The target is an HTH crp-type domain-containing protein: MLGAWQGLYCFDAGRIGSGTARLARIRSGAFTEVPVPLTLHLAAADLTRCRFAISPLCQTHEALRMLRRPARHGYHRAWLRRLGRTLAGLDLSDLWLFVPRPGGYTPDFLGPPPDEPYPSIDDELARMRATDPELAREEMARSLACTPGLAASPQGRAALDDPARTVRRLADLTELAWHTLLARDWPRHRAVLAADIAHRSRQAADGGLDALLGGLHPAIGWTGRRLVLHRTGDHAEAQRPDGRGILLMPSVFAWPDVVSGFARPWQPTVIYPARGMGRLHSASAPRPAEALARLLGAQRAALLSDLTLPAATTELAARHGLAPSTVSSHLTALRTAGLLVSRRQGYFVLYERTALGDGLVAGG

The starting design is a 74-residue minibinder: DDDDDEDEFISSLRSFLEILIKFLEKGGDPEDVKLFLRVADKQIKKYADSEKAEIIREIFENGRKEINKIAKKN

Computed backbone of the complex, before any changes:
Amino acid sequence: MLGAWQGLYCFDAGRIGSGTARLARIRSGAFTEVPVPLTLHLAAADLTRCRFAISPLCQTHEALRMLRRPARHGYHRAWLRRLGRTLAGLDLSDLWLFVPRPGGYTPDFLGPPPDEPYPSIDDELARMRATDPELAREEMARSLACTPGLAASPQGRAALDDPARTVRRLADLTELAWHTLLARDWPRHRAVLAADIAHRSRQAADGGLDALLGGLHPAIGWTGRRLVLHRTGDHAEAQRPDGRGILLMPSVFAWPDVVSGFARPWQPTVIYPARGMGRLHSASAPRPAEALARLLGAQRAALLSDLTLPAATTELAARHGLAPSTVSSHLTALRTAGLLVSRRQGYFVLYERTALGDGLVAGG
Amino acid sequence: DDDDDEDEFISSLRSFLEILIKFLEKGGDPEDVKLFLRVADKQIKKYADSEKAEIIREIFENGRKEINKIAKKN
């Protein structure tokens, strides 16, 4: 049984094609995708095996997912800017064959659920290198099948012809990614993840498993026997862990998504945004401008900030290099949100900030 | 002293609180929301002497309570 899915929300964020921006094909595929449910039917045996872990390997994998869609993950923009040239010099081309684009399957062996709650990266990489070559081949073949023609390409054929060698190469590249992206900052990341788990432990102590599971994330619903994950996918799905239990892993890279992987032989795993992740790249309170961009999106935040004086749609479109229809849509959304008002003045409709709009831009 | 300004602020406040709630419902960080609630509270002070001050305060406090429930649940 093959089961994995990607937690991805479709978005209309910033300009496509600016560096590591989202793929234009997905946006031009013309949908604002509503998440579809994955339902896990938990038996009593599964509930007694509900556990947390902090996995350096899984966090590396989630950081790689984030790099494919950096505009969606606004909490990390400052971090990405600091990494700039380092990212440009990082050749992970063989790894990118298997790290998802939206809607694609990533092999589970690249970040398997840990057996221990707090494994070292070295232990996890050793476990990855020991992956059964036939299991690796099956997962790689499924992943390559997500992109037409990729399995038949020279790179795809080479990977499938020697799965054991490919696993070792992917582990080497993952180790490189770990050292490049996370190792320096790991103590800070681990502290955020540990604090989230401590918070969840207090929830369970105060209100039992219902409080814990019901409080993980708004996209996760709990009914006492069913765990419902609202994630991006092809179709609604239901599964039974059948005594394998559930692993819960906080992540600093998942927001705004919840990620799940349930393919046998792996333990069903839920990856959710860690509490406190917004402060990861700052020693102080959230910066108002960055918080505003997270709340509204980059283009809407920029338009709101630019409205120091009342302005018309065409004027703002010219200043921001955007189509007038795009600016009109953003201005309507900002007005609906209570941050702008519009007034007709002669032949023009002028937009201006409300008192709340002014307050948000000033950072309070 | 124009009643339209107070009514516009009330409408803006309701809409803004809904945006904050939706942000939290999508898993947004409660610390960002606390920042924005402080901004709203500061703007509310401009209406402390208004005939509508009690209504404005009630709207804000009801929104804040709902926000706190969602943040605590998460």

The binder's first two helices cover a largely hydrophobic patch that includes the target's Leu292, Leu295, Leu339, Leu356 and Leu360. Around it, the target's Arg279, Arg294 and Arg343 form salt bridges with acidic binder residues. All structures and binding outcomes here are computed, and none has been measured.

## Position 43

What does Gln43Ser do in helix 2? Predicted binding is about the same, so the starting design remains the running best. Glutamine rests against the target's Ala355 and Leu356, which the shorter serine hardly reaches, suggesting that this contact contributes little.

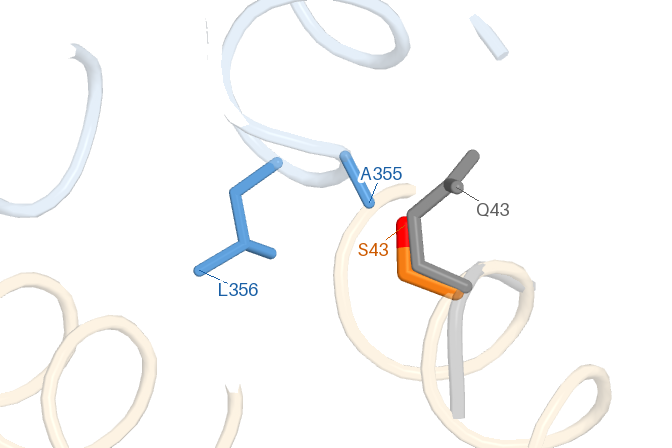
Gln43Ser beside Ala355 and Leu356, with the old side chain in gray, the new one in orange and target residues in blue. Each close-up shows one of several predicted models, with close polar atoms joined by dashes; the text goes by what most predictions agree on, which may be fewer bonds.

## Positions 13 and 35

How does Leu13Phe/Leu35Glu fare? This variant is expected to be a much weaker binder and is dropped. Leu13 only grazes the target's Leu356, while Leu35 sits against its Pro288. The variant cannot be placed reliably, so either added bulk or a charge on a nonpolar surface could be responsible.

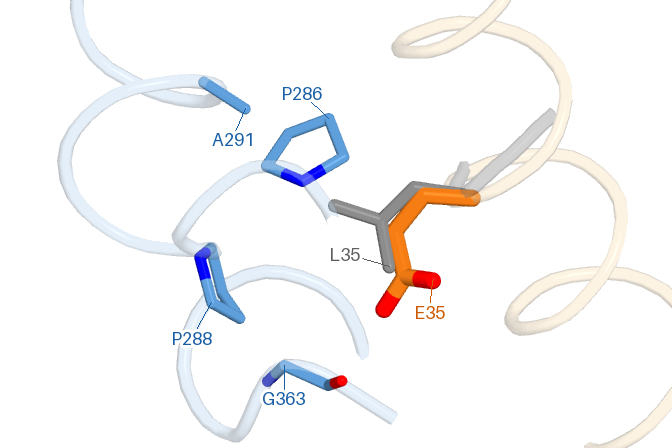
Leu35Glu laid onto the earlier pose, near the target's Pro288, Ala291 and Gly363.

## Isoleucine at 12

What happens with Ser12Ile in helix 1? Much weaker binding is expected, and serine stays. It lies against Gly338 in a target loop. Isoleucine branches close to the backbone and may fit poorly there, though the variant has no dependable pose to check.

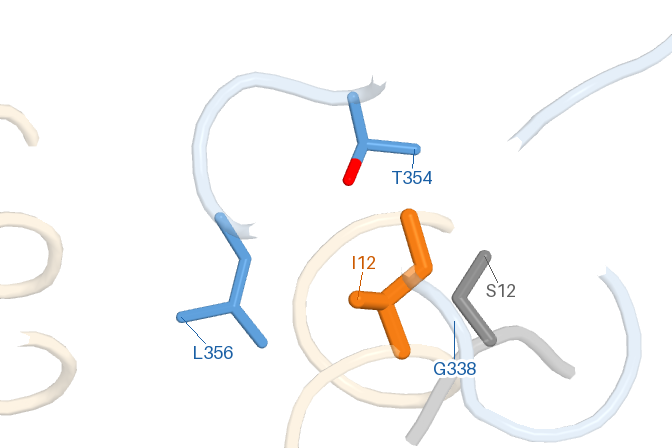
Ser12Ile near the target's Gly338, Thr354 and Leu356.

## Glutamine at 12

And what about Ser12Gln? It is expected to be a much stronger binder and becomes the running best. Glutamine keeps the contact with the target's Gly338 and extends to Thr354. A longer, flexible side chain with a neutral polar tip seems to suit these loop residues.

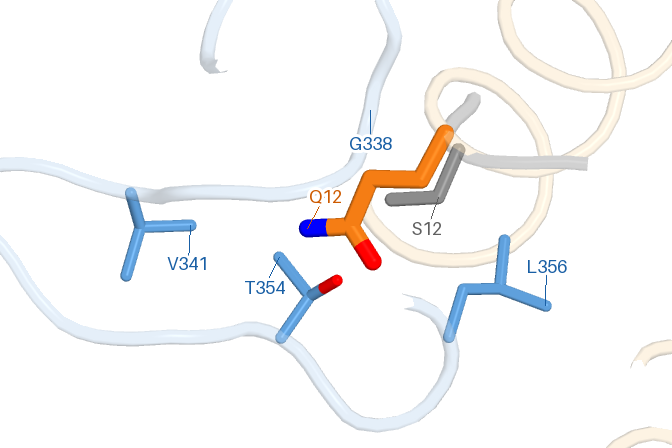
Ser12Gln with the target's Gly338, Val341, Thr354 and Leu356.

## Positions 19 and 69

What comes of adding Ile19Phe/Lys69Glu? The expected result is a stronger binder, and both mutations carry forward. In helix 1, Ile19 touches the target's Ala337, whereas phenylalanine also reaches Leu295 and Leu296. The binder's Ser15 loses its hydrogen bond to the target's Thr336 backbone. Position 69, in helix 3, makes no lasting contact either way, so the ring's wider hydrophobic coverage is a plausible explanation, although it is not tested alone.

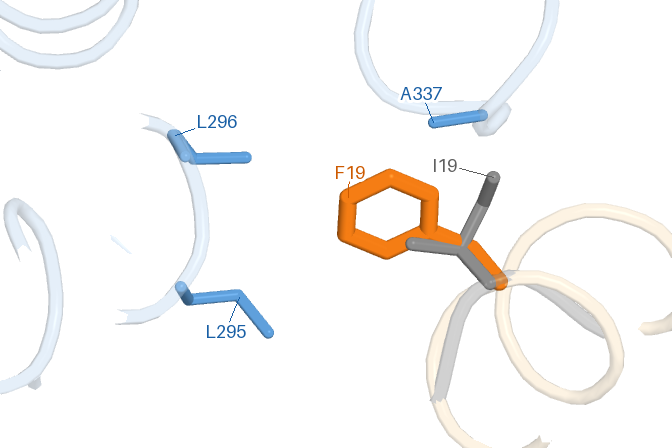
Ile19Phe beside the target's Leu295, Leu296 and Ala337.

## Positions 6 and 49

Does Glu6Asp/Asp49His change anything? Expected binding holds roughly level, and the pair is not kept. The pose shifts, but neither position, in helix 1 and a loop respectively, consistently touches the target before or after.

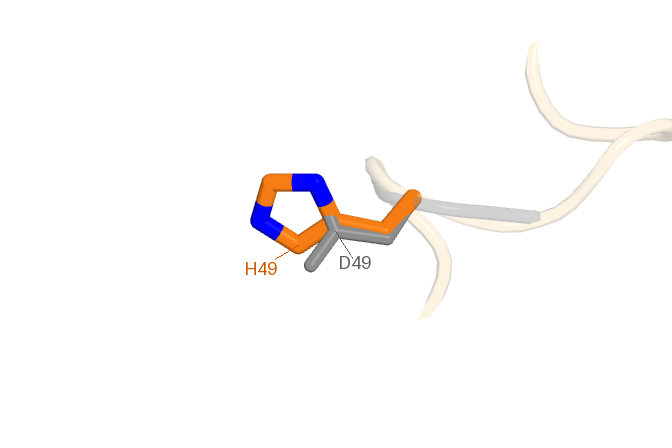
Asp49His, with no target residue close enough to draw.

## Position 74

How does Asn74Gln play out at the binder's C terminus? The variant is expected to bind about as well as the running best, which stays. The pose moves, but neither of these similar amides has a stable target contact in this comparison.

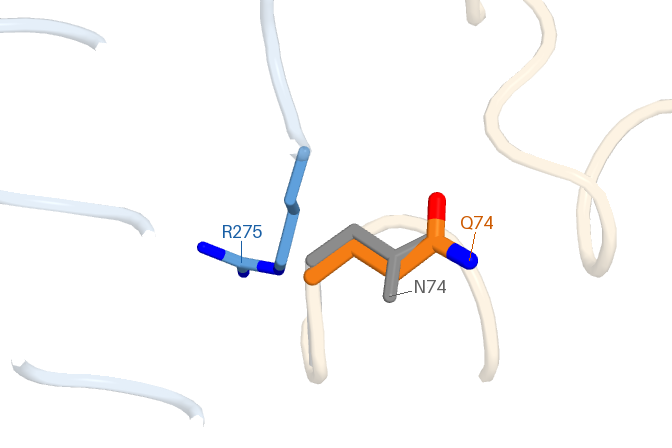
Asn74Gln near the target's Arg275.

## Positions 5 and 12

What is the effect of Asp5Ala/Gln12Arg? A weaker binder is expected, so both are discarded. Position 5 has no persistent target contact. Arginine meets the target's Gly338 and Thr354 just as glutamine does, but the binder's Phe9 comes away from the target's Leu356. Arginine's length or charge may be a poorer match, though the two mutations cannot be separated.

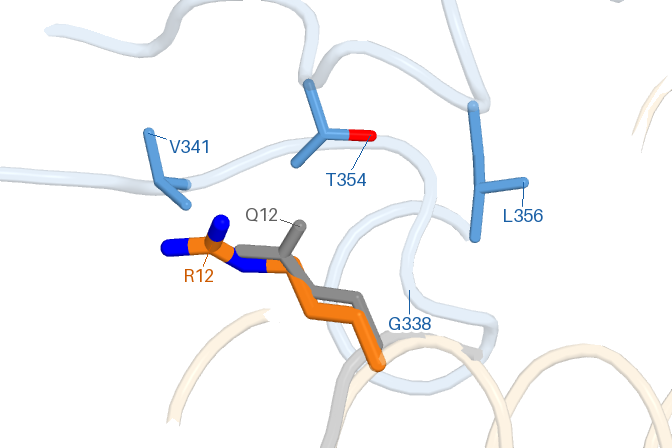
Gln12Arg among the target's Gly338, Thr354 and Leu356.

## Phenylalanine at 12

Where does Gln12Phe lead? It is expected to be a far weaker binder, and glutamine stays. The ring retains the target's Gly338 and Thr354 and adds Val341, while the binder's Glu8 gains a salt bridge to the target's Arg343. These contacts do not explain the drop. One possibility is that this spot prefers a polar tip to a rigid hydrophobic ring.

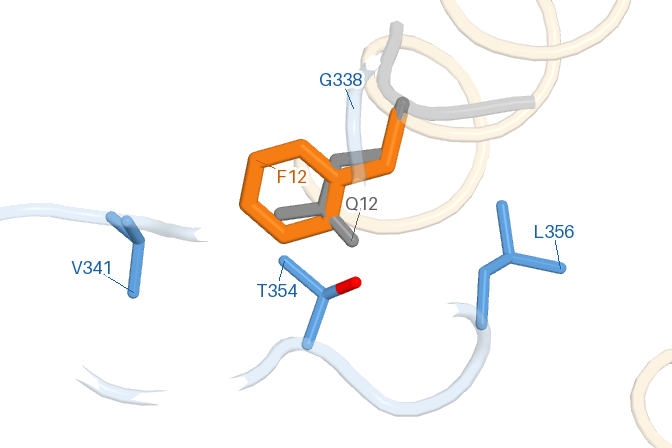
Gln12Phe beside the target's Gly338, Val341 and Thr354.

## Positions 13 and 36

What follows from Leu13Ile/Phe36Gln? Binding is expected to be much weaker, and the variant is set aside. Phe36, in helix 2, nestles among the target's Ala291, Leu292, Leu295 and Leu360. The variant adopts a different pose, with Gln36 hydrogen bonding to the target's Trp255 and position 13 losing its faint contact. Putting a polar amide against a leucine cluster is the likelier cause, but Leu13Ile may contribute.

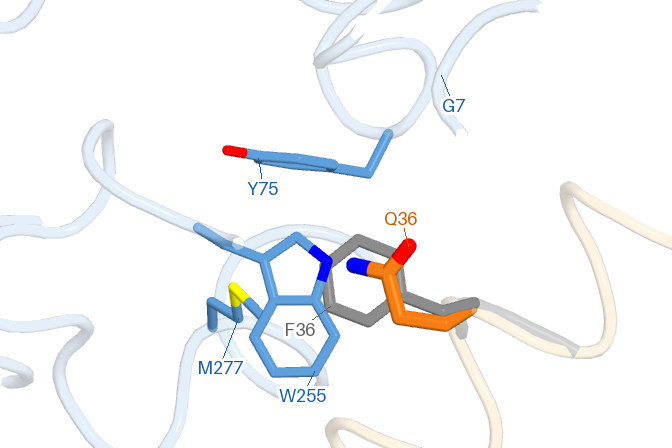
Phe36Gln in the new pose, with the target's Tyr75, Trp255 and Met277.

## Positions 16 and 35

How does Phe16Leu/Leu35Tyr compare? It is expected to be a stronger binder and takes over as the running best. Leu16 keeps a backbone hydrogen bond to the target's Ala337 and contact with Leu356, but gives up Leu339 and Leu360. Where Leu35 only skims the surface, tyrosine lies against the target's Pro288, Ala291, Leu360 and Gly363 and hydrogen bonds to the backbone of Leu360 and Gly363. A ring with a hydroxyl can serve both nonpolar surface and exposed backbone.

The pose also shifts. Among other changes, the binder's Phe23 reaches the target's Pro218, Asp29 hydrogen bonds to the target's Gly276 backbone, and Asp32 loses its salt bridge to the target's Arg294. The credit belongs to the pair.

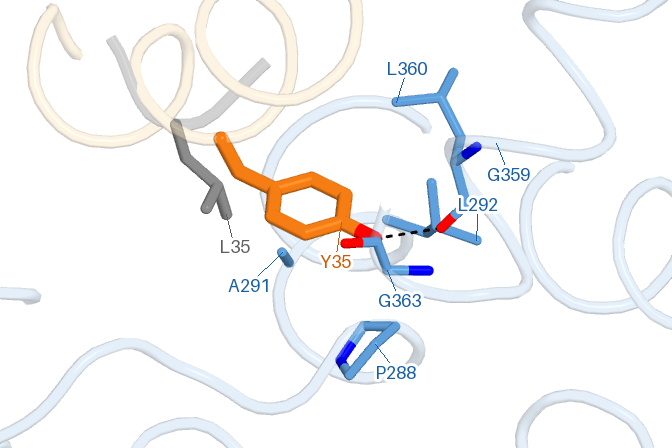
Leu35Tyr with the target's Pro288, Ala291, Leu360 and Gly363.

## Positions 12 and 26

What does Gln12Ile/Lys26Trp bring? The expectation is a much weaker binder, so neither mutation is kept. It replaces the glutamine touching the target's Gly338 and Thr354 and the lysine touching its Pro218, and no trustworthy pose emerges. That echoes Ser12Ile, although the bulky tryptophan may also matter.

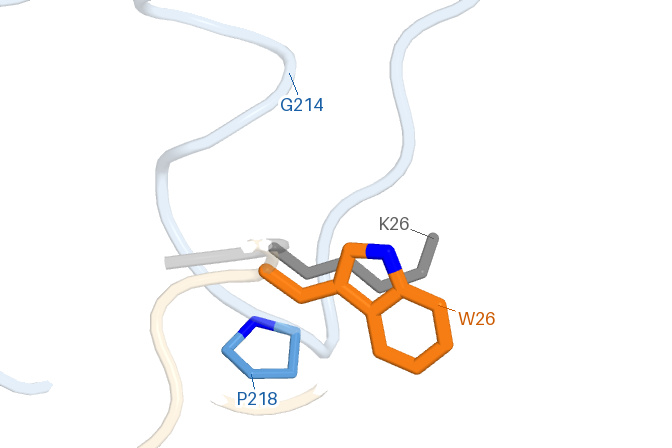
Lys26Trp laid onto the earlier pose, near the target's Gly214 and Pro218.

## Positions 25 and 31

Does Glu25Asp/Glu31Gln make a difference? Predicted binding is essentially unchanged, and the running best stands. Position 25 brushes the target's Gly215 either way. Gln31 loosens the contact with the target's Arg279, while the binder's Lys42 gains a hydrogen bond to the target's Gly364 backbone. These changes may be minor or may cancel out.

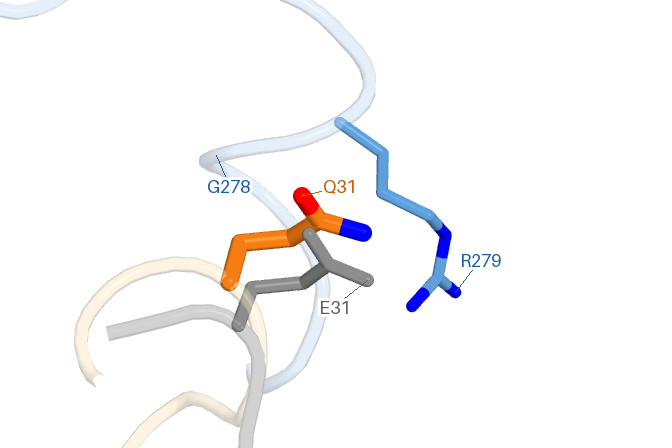
Glu31Gln beside the target's Gly278 and Arg279.

## Tyrosine at 16

What happens with Leu16Tyr? This variant is expected to be a much weaker binder, so leucine stays. Tyrosine recovers phenylalanine's contacts with the target's Leu339 and Leu360, and the Asp32 salt bridge returns. However, the binder's Gln12, Leu20 and Phe23 lose the target's Gly338, Leu295 and Pro218, respectively. The larger, hydroxyl-bearing ring may disturb how helix 1 sits.

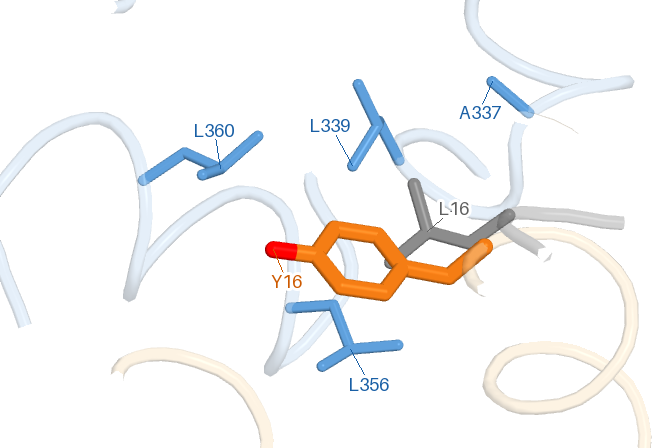
Leu16Tyr among the target's Ala337, Leu339, Leu356 and Leu360.

## Position 15

How does the design respond to Ser15Gly? It is expected to bind about equally well, and the mutation is not adopted. Both residues make only glancing contact with the target's Thr336, Ala337 and Gly338, so the serine side chain appears dispensable at this stage.

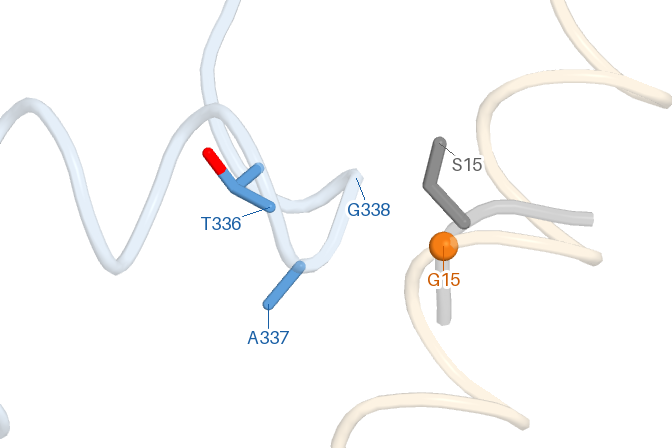
Ser15Gly next to the target's Thr336, Ala337 and Gly338.

## Positions 20 and 28

What about Leu20Met/Gly28Ser? The pair is expected to give a weaker binder and is left behind. Methionine hardly meets the target's Leu295, where leucine sits snugly, and loop position 28 loses its light touch on the target's Pro218. Elsewhere, some hydrophobic contacts form, but the binder's Phe23 also leaves Pro218, and its Ala71 backbone loses a hydrogen bond to the target's Arg275. Looser packing or a less flexible loop could explain the result.

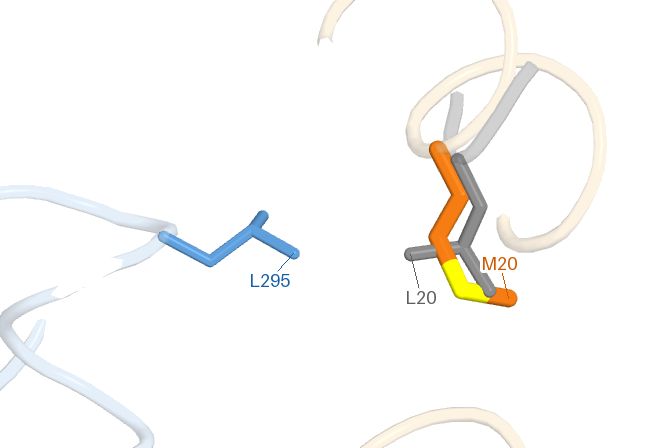
Leu20Met beside the target's Leu295.

## Positions 29 and 36

How does Asp29Gln/Phe36Ile turn out? A far weaker binder is expected, and the running best is retained. Gln29 loses aspartate's contact with the target's Arg275 and its hydrogen bond to the Gly276 backbone. The smaller Ile36 keeps the target's Leu295 and Leu360 but misses Leu292 and Leu296. The binder's Leu20, Phe23 and Tyr35 also lose contacts, and either mutation could be responsible.

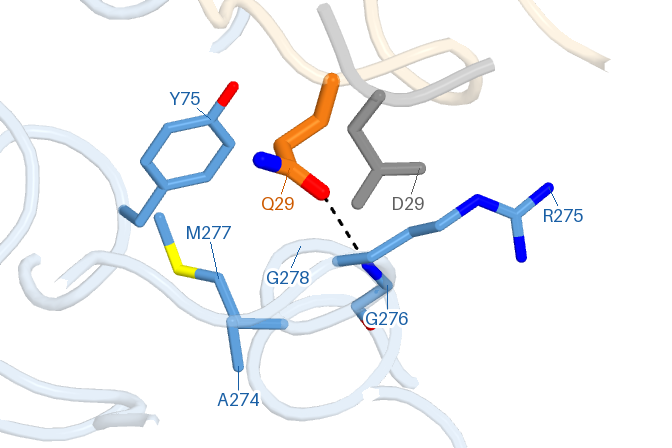
Asp29Gln near the target's Tyr75, Arg275, Gly276 and Gly278.

## What the predictions favor

The best design overall carries Ser12Gln/Phe16Leu/Ile19Phe/Leu35Tyr/Lys69Glu and is expected to be a much stronger binder than the start.

Its sequence is: DDDDDEDEFISQLRSLLEFLIKFLEKGGDPEDVKYFLRVADKQIKKYADSEKAEIIREIFENGRKEINEIAKKN

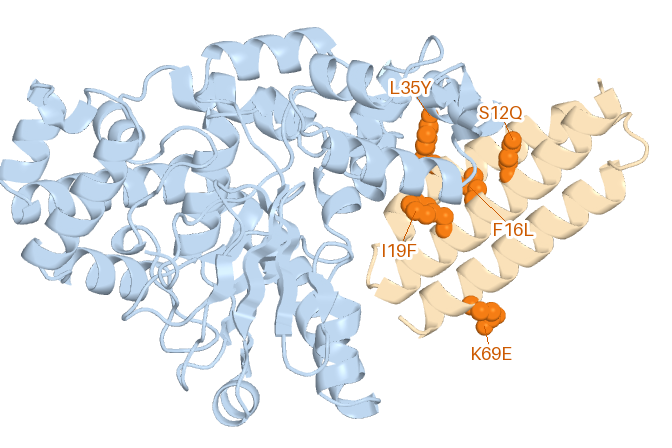
The final complex, with the target in pale blue, the binder in pale orange and side chains that differ from the start as orange spheres.

The predictions favor a hydrophobic center, with the binder's Phe19, Leu20, Phe23 and Phe36 gathered around the target's Leu295. They also favor leucine at 16 paired with tyrosine at 35, which both packs and hydrogen bonds to target backbone. The clearest single preference is at position 12, where neutral, flexible glutamine spans the target's Gly338 and Thr354. The binder's Asp29 adds a hydrogen bond to a target loop, while positions 6, 15, 25, 31, 43, 49 and 74 tolerate the substitutions tried.

The predictions argue against isoleucine or phenylalanine at 12 and tyrosine at 16. With less certainty, because these mutations come in pairs, they also discourage arginine at 12, glutamate at 35, and replacing Leu20, Asp29 or Phe36. A larger side chain seems to pay off only where its chemistry suits the local surface and the rest of the helix stays seated.